Scientist: The surface this nanobody covers on its target, a glutaredoxin domain-containing protein from Bdelloidea, is made of a loop, neighboring strands and parts of several helices.

The target sequence is MSGSTKNFVNNKVSARRIMVFGKSKDPDSHQVKQILEQYLLPKDSYEWIDIETRQDCKQMENYFRTLCFTDRRQTPYIFIDQLYFGSLFELNLSHKDGSLKNVLLK

The starting nanobody is QVQLVESGGGLVQSGDSLRLSCTASGRIFRSSAIGWYRQAPGKRRELVADITFVGGTNYADSVKGRFTISRDNTKDTVYLQMNSLKPEDTAVYYCNAKVGVLGDDYWGKGTQVTVSS

The predicted pose of the binder on its target:
């Protein structure tokens, strides 16, 4: 049910400062996970959820595109402080230029 | 709270260029991903381009190579450079700021772009 899916996403994005929805078979999702693991994030501020095998995966992705942009279809979807942050490109750019530490560890 | 103000629309001929601007409140704007949508009469609103806070861009296929989105976070402004305009680009262009699960998105009032043949 789309209402149940919407509530699940909203609750997760609100409860975790850094919330990532990815797919275990997606190389970009794997890279984002590896980057974030380097920052030793507090367990109560960071969560990774694999959506690939969920029955509501398609509904979840449709909802993500209402929270970001209709043509953003790449996993993972990264939310920081309840706002859409981006995917691998954004995280990797911030990681390489040294600014990601400040974003993640405010 | 946050208001988005578009500018730069107008009437131009096929092949011309225009630059749209979208200016908003500083802090929430600089944290938000920003996009341009457009809506032609009788059609549904469609995404044209978007840019994330750190600068990652995305474009609709119909505008790739012709349109460029950029942002200047010191001026709280996002730009849409539209080159090689076609009559099919005629629409009201709306700026949109995504606020995730915090509430409803912010939308500008729109700016008309009309491309004559």
């Amino acid at each position: 049910m789309s209402g149940s899916t919407k509530n699940f996403v909203n609750n997760k994005v609100s409860a975790r400062r850094i919330m990532v929805f990815g797919k275990s078979k997606d190389p970009d999702s794997h890279q984002v996970k590896q980057i974030l693991e380097q920052y030793l994030l507090p367990k109560d501020s960071y969560e990774w959820i694999d959506i690939e095998t969920r029955q509501d995966c398609k509904q979840m992705e449709n909802y993500f595109r209402t929270l970001c942009f209709t043509d953003r279809r790449q996993t993972p979807y990264i939310f920081i402080d309840q706002l859409y942050f981006g995917s691998l490109f954004e995280l990797n750019l911030s990681h390489k230029d040294g600014s990601l530490k400040n974003v993640l560890l405010k | 709270q946050v208001q988005l103000v578009e500018s730069g629309g107008g009437l131009v001929q096929s092949g011309d260029s225009l630059r749209l601007s979208c200016t908003a409140s500083g802090r929430i704007f600089r944290s938000s991903a920003i996009g341009w949508y457009r809506q032609a009469p009788g059609k549904r609103r469609e995404l044209v381009a978007d840019i994330t806070f750190v600068g990652g861009t995305n474009y609709a296929d119909s505008v790739k190579g012709r349109f460029t989105i950029s942002r200047d976070n010191t001026k709280d402004t996002v730009y849409l450079q539209m080159n090689s305009l076609k009559p099919e680009d005629t629409a009201v262009y709306y700026c949109n700021a995504k606020v995730g699960v915090l509430g409803d998105d912010y939308w500008g009032k729109g700016t008309q772009v009309t491309v004559s043949s």

How do they fit together?

Colleague: Structures and binding effects here all come from modelling, not measurement, and numbering is sequential along each chain. Binder A33, Y37, L47, D50 and K98 surround target F69. CDR2 reaches target R72, F85 and E90, while CDR3 lies against target Q82 and its neighbors. Each variant is built on and compared with the incumbent, the best design so far.

Scientist: What does D50P do?

Colleague: Predicted affinity falls sharply. In CDR2, D50 touches target F69 and forms a salt bridge with R72. Proline removes the charge and constrains the backbone, and no reliable binding arrangement emerges.

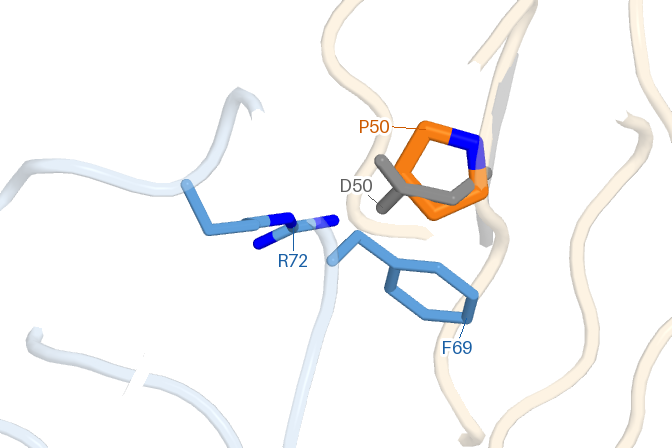
D50P is overlaid on the earlier pose near target F69 and R72, with the old side chain gray, the new one orange and target residues blue. These views use one predicted model apiece and draw its polar contacts as dashes; the discussion ignores those that don't recur across predictions.

Scientist: And G100Y in CDR3?

Colleague: It ranks lower. Glycine only grazes the target, whereas tyrosine rests against target Q82 and L83. Some contacts appear elsewhere, but binder D50 and G56 both lose their bonds to target R72. Fitting the ring may disturb that distant anchor.

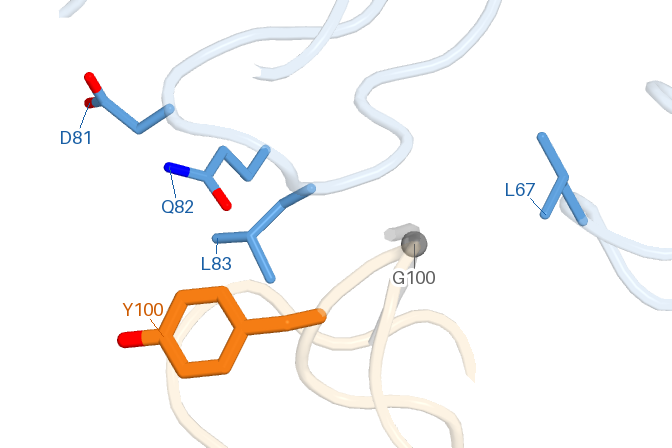
G100Y is shown with target L67, D81, Q82 and L83.

Scientist: What about V54Y+G56H in CDR2?

Colleague: The pair is predicted to be strongly deleterious. Y54 keeps valine's contact with target F85 and reaches V103 and the I80 backbone, but leaves E90. H56 trades glycine's backbone hydrogen bond to target R72 for contacts with F85 and E90. Binder T52 also loses target E90, suggesting that the added bulk displaces the loop.

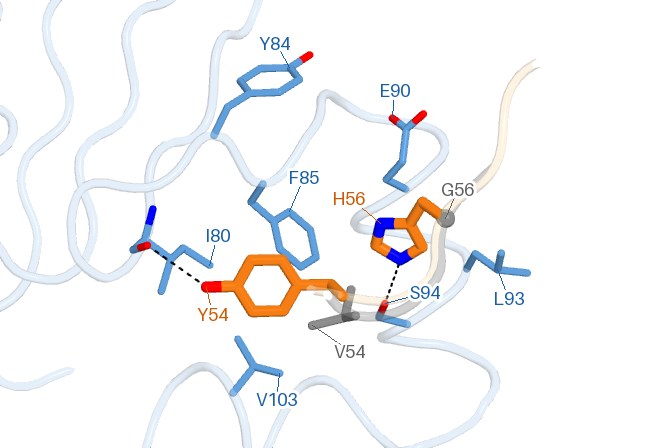
V54Y+G56H is shown near target I80, F85, E90 and V103, with the old binder overlaid on the new pose.

Scientist: How does T52M+G100N fare?

Colleague: It is expected to reduce affinity. In CDR2, methionine touches target R72, Y84 and E90 but cannot replace threonine's hydrogen bond to E90. N100 gains one to target Q82, while binder K98 loses its bond to the target C68 backbone. The lost bonds may outweigh the gains, though neither edit is isolated.

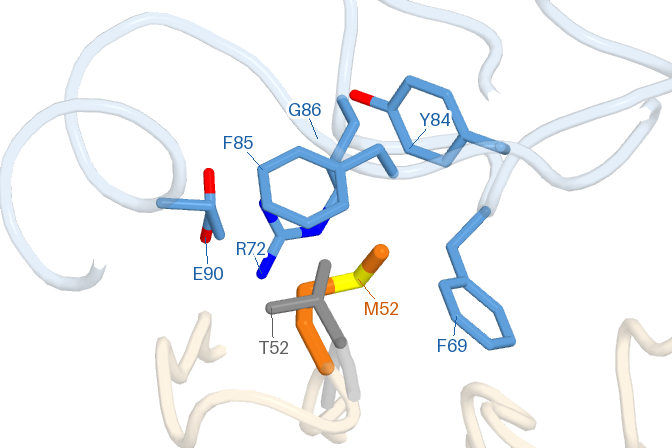
T52M is shown with target R72, Y84 and E90.

Scientist: And A33L+G56L?

Colleague: It ranks far lower. Originally, A33 in CDR1 touches target F69, and G56 bonds to target R72. With both leucines, the modelled complex is too uncertain to blame either one.

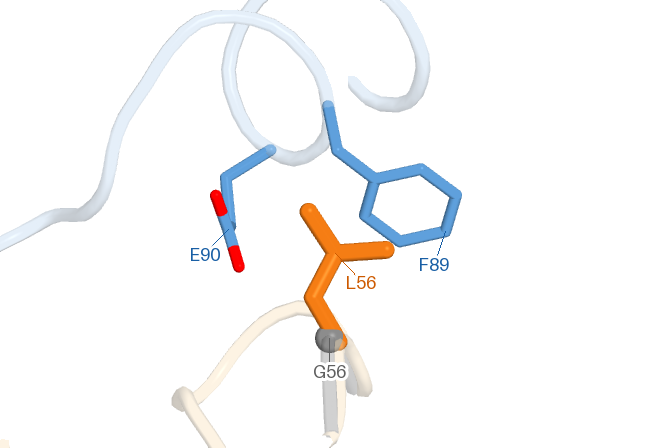
G56L is overlaid on the earlier pose near target F89 and E90.

Scientist: What happens with V101R+L102H in CDR3?

Colleague: Predicted affinity drops steeply. V101 nestles among target N10, V13, L67 and Q82, pairing backbones with Q82, and L102 touches target Q82 and L83. The variant binds differently in the model: R101 forms a salt bridge with target D81, and H102 reaches F85 and E90. These contacts apparently do not repay the loss of the nonpolar fit.

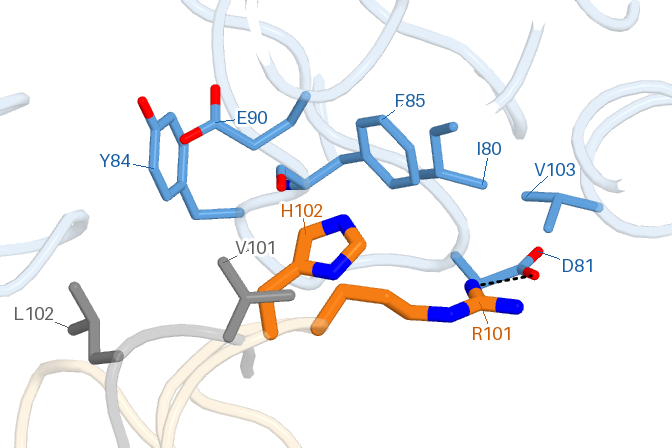
V101R+L102H is shown near target D81, Y84, F85 and E90, with the old binder overlaid on the new pose.

Scientist: And V101R alone?

Colleague: It is predicted to diminish binding greatly. Arginine again finds target D81 and swaps backbone pairing from Q82 to Y84, but it approaches the like-charged target R17. The binder shifts, and its K98 loses target C68. Valine's site probably suits a compact, nonpolar side chain.

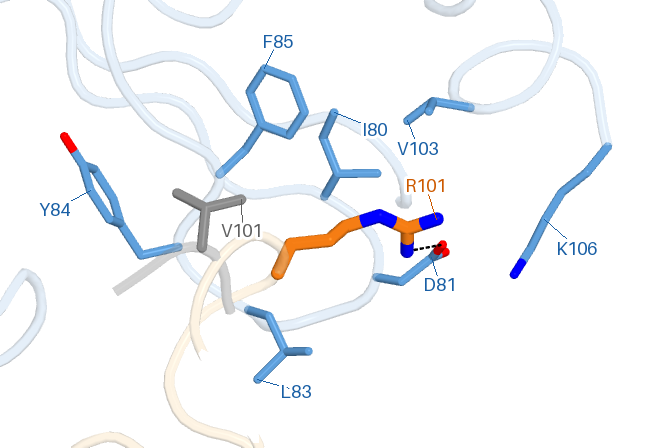
V101R is shown near target I80, D81, Y84 and F85, with the old binder overlaid on the new pose.

Scientist: What about V54S+G56N?

Colleague: That ranks much lower, with no dependable pose. Serine offers less nonpolar surface than valine to target F85, and asparagine may hinder glycine's close approach to target R72. Either could matter.

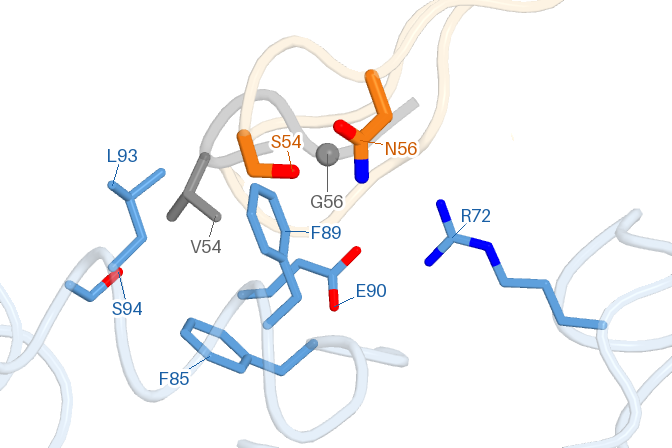
V54S+G56N is shown with target R72, F85 and E90.

Scientist: How about D50F?

Colleague: It is expected to reduce affinity severely, and the binder's placement becomes uncertain. A ring might seem a match for target F69, but like proline it cannot form the salt bridge to target R72. Both results suggest that aspartate's charge matters.

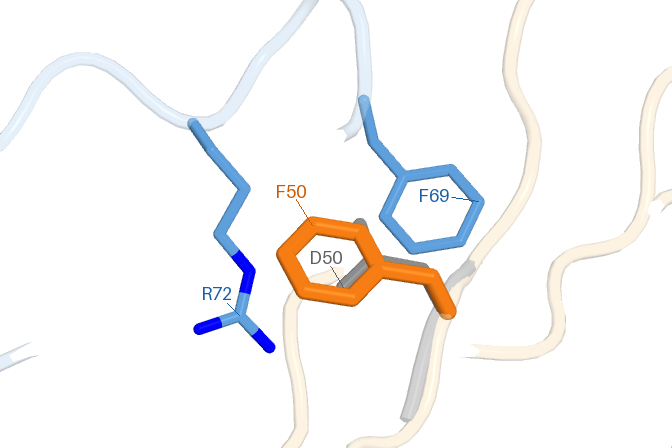
D50F is overlaid on the earlier pose near target F69 and R72.

Scientist: And G100S?

Colleague: Predicted affinity rises, making this the incumbent. Like glycine, serine only brushes target Q82 and L83, so its own contacts explain little. Elsewhere, binder N58 gains target R72, V101 gains target F79, and L102 moves from target L83 to N10. A small side chain may settle the loop without tyrosine's disruption.

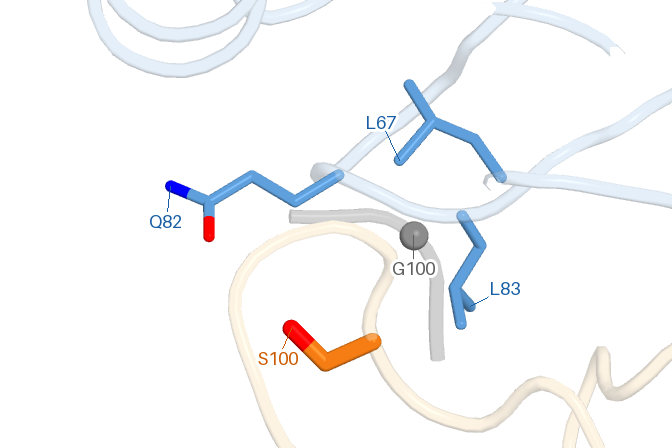
G100S is shown with target L67, Q82 and L83.

Scientist: What does G56M+N58Q do in CDR2?

Colleague: It is predicted to be highly deleterious. Both original residues contact target R72, and with the longer side chains no convincing pose is found. Crowding is plausible, but the edits cannot be separated.

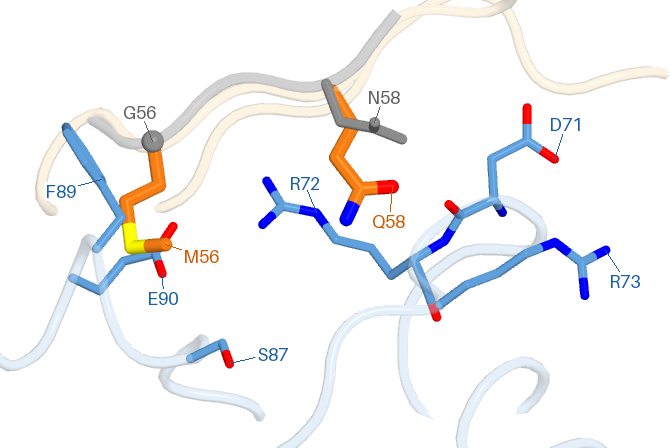
G56M+N58Q is overlaid on the earlier pose near target D71, R72 and E90.

Scientist: And A33L+D105S?

Colleague: The pair is predicted to boost binding and is carried forward. L33 leaves target F69 for T70 and Y84, while S105 in CDR3 skims F69, where aspartate has no lasting contact. Binder Y37 gains a hydrogen bond to the target F69 backbone and binder D50 one to target T70, although binder K98 loses its bond to target C68. The target loop seems to be reseated, with credit uncertain between the edits.

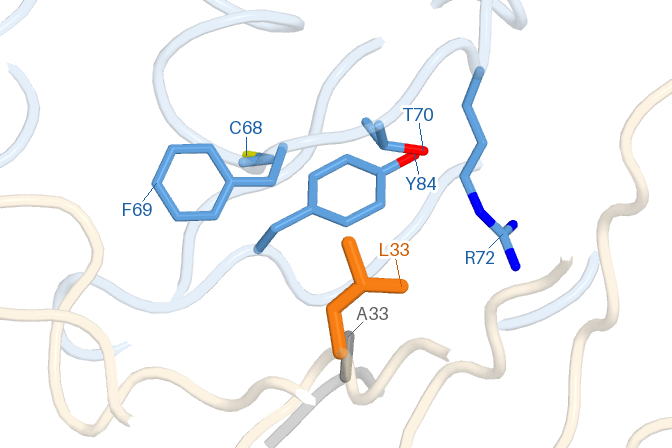
A33L is shown with target F69, T70 and Y84.

Scientist: What about L102R?

Colleague: Predicted affinity falls a long way. In the incumbent, leucine lies against target helix residues N10, V13 and S14. Arginine appears in another pose, touching target F85 and bonding to S94 and D97. The helix patch presumably suits a nonpolar partner better.

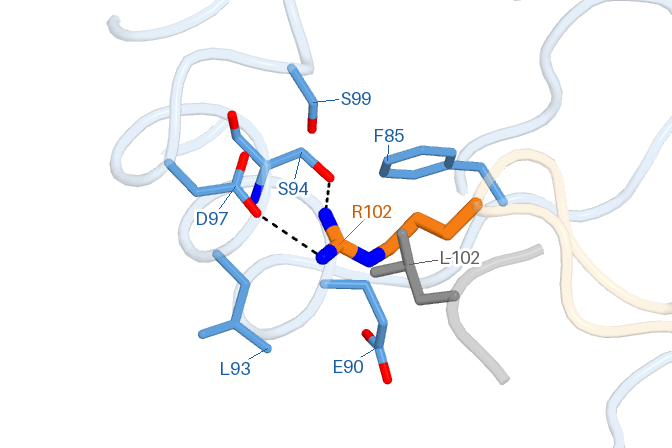
L102R is shown near target F85, S94 and D97, with the old binder overlaid on the new pose.

Scientist: And G56L by itself?

Colleague: It ranks far lower and yields no trustworthy pose. Glycine's backbone bond to target R72 may need a tight approach or a shape that side chains hinder. That fits every variant replacing G56, and suggests that this edit drives the earlier A33L+G56L result.

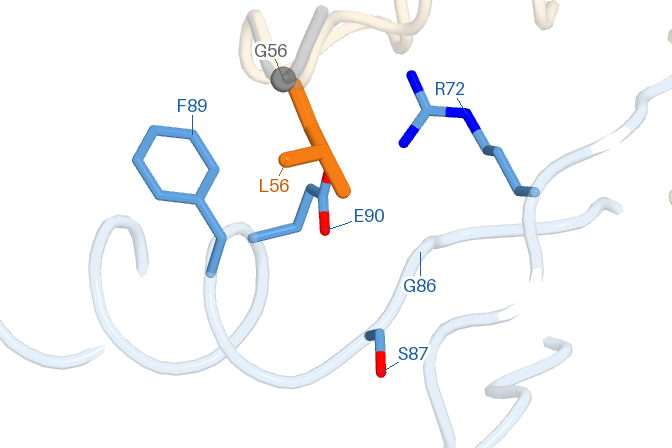
G56L is overlaid on the earlier pose near target R72, F89 and E90.

Scientist: How does N58A+S100G compare?

Colleague: It is expected to reduce affinity. In the incumbent, N58 now hydrogen-bonds to target D71, and S100 to target Q82. Alanine still touches target R72, but both bonds vanish, which plausibly explains the decline.

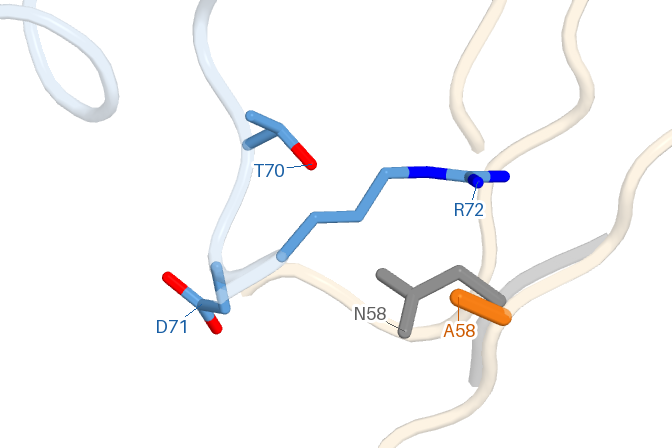
N58A is shown with target T70, D71 and R72.

Scientist: And R30S+S31L in CDR1?

Colleague: It is predicted to be beneficial and becomes the incumbent. Both original residues merely graze target L83. S30 makes no persistent contact, but L31 settles against target I80, L83 and V103. Covering that hydrophobic patch is the likely gain, though removing arginine may contribute.

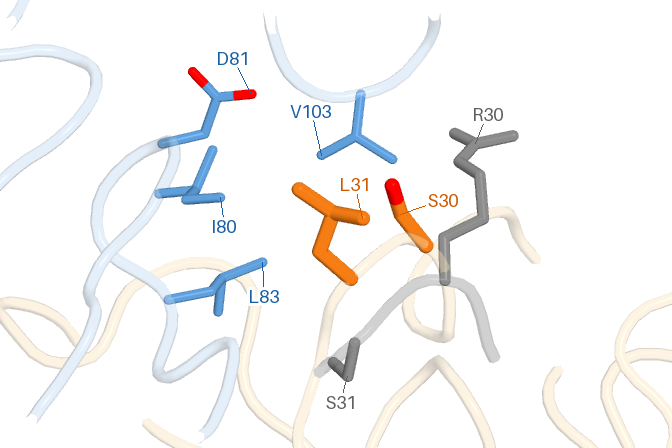
R30S+S31L is shown with target I80, L83 and V103.

Scientist: Which design is best overall?

Colleague: The one carrying R30S+S31L+A33L+G100S+D105S. It ranks far above the start, and its interface is modelled with confidence.

Its sequence is QVQLVESGGGLVQSGDSLRLSCTASGRIFSLSLIGWYRQAPGKRRELVADITFVGGTNYADSVKGRFTISRDNTKDTVYLQMNSLKPEDTAVYYCNAKVSVLGDSYWGKGTQVTVSS

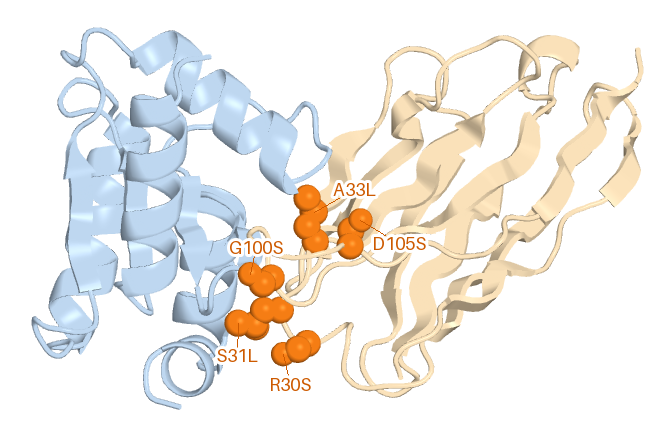
The final complex shows the target in pale blue, the binder in pale orange and side chains changed from the start as orange spheres.

Scientist: So what does this target want from a binder?

Colleague: The predictions favor gripping the target's F69 to R72 loop with binder Y37, L47 and K98, an acidic D50, a polar N58 and glycine at 56. They favor keeping binder T52's hydroxyl for target E90, V54 against target F85, and a small polar S100 beside target Q82.

Aliphatic side chains suit the remaining patches: binder L31 at target I80, L83 and V103; L33 at target T70 and Y84; V101 at target L67 and F79; and L102 on the target helix around V13. The predictions disfavor losing the charge at binder position 50, adding a side chain at 56, tyrosine at 100, and arginine at 101 or 102, even when it finds a new salt bridge.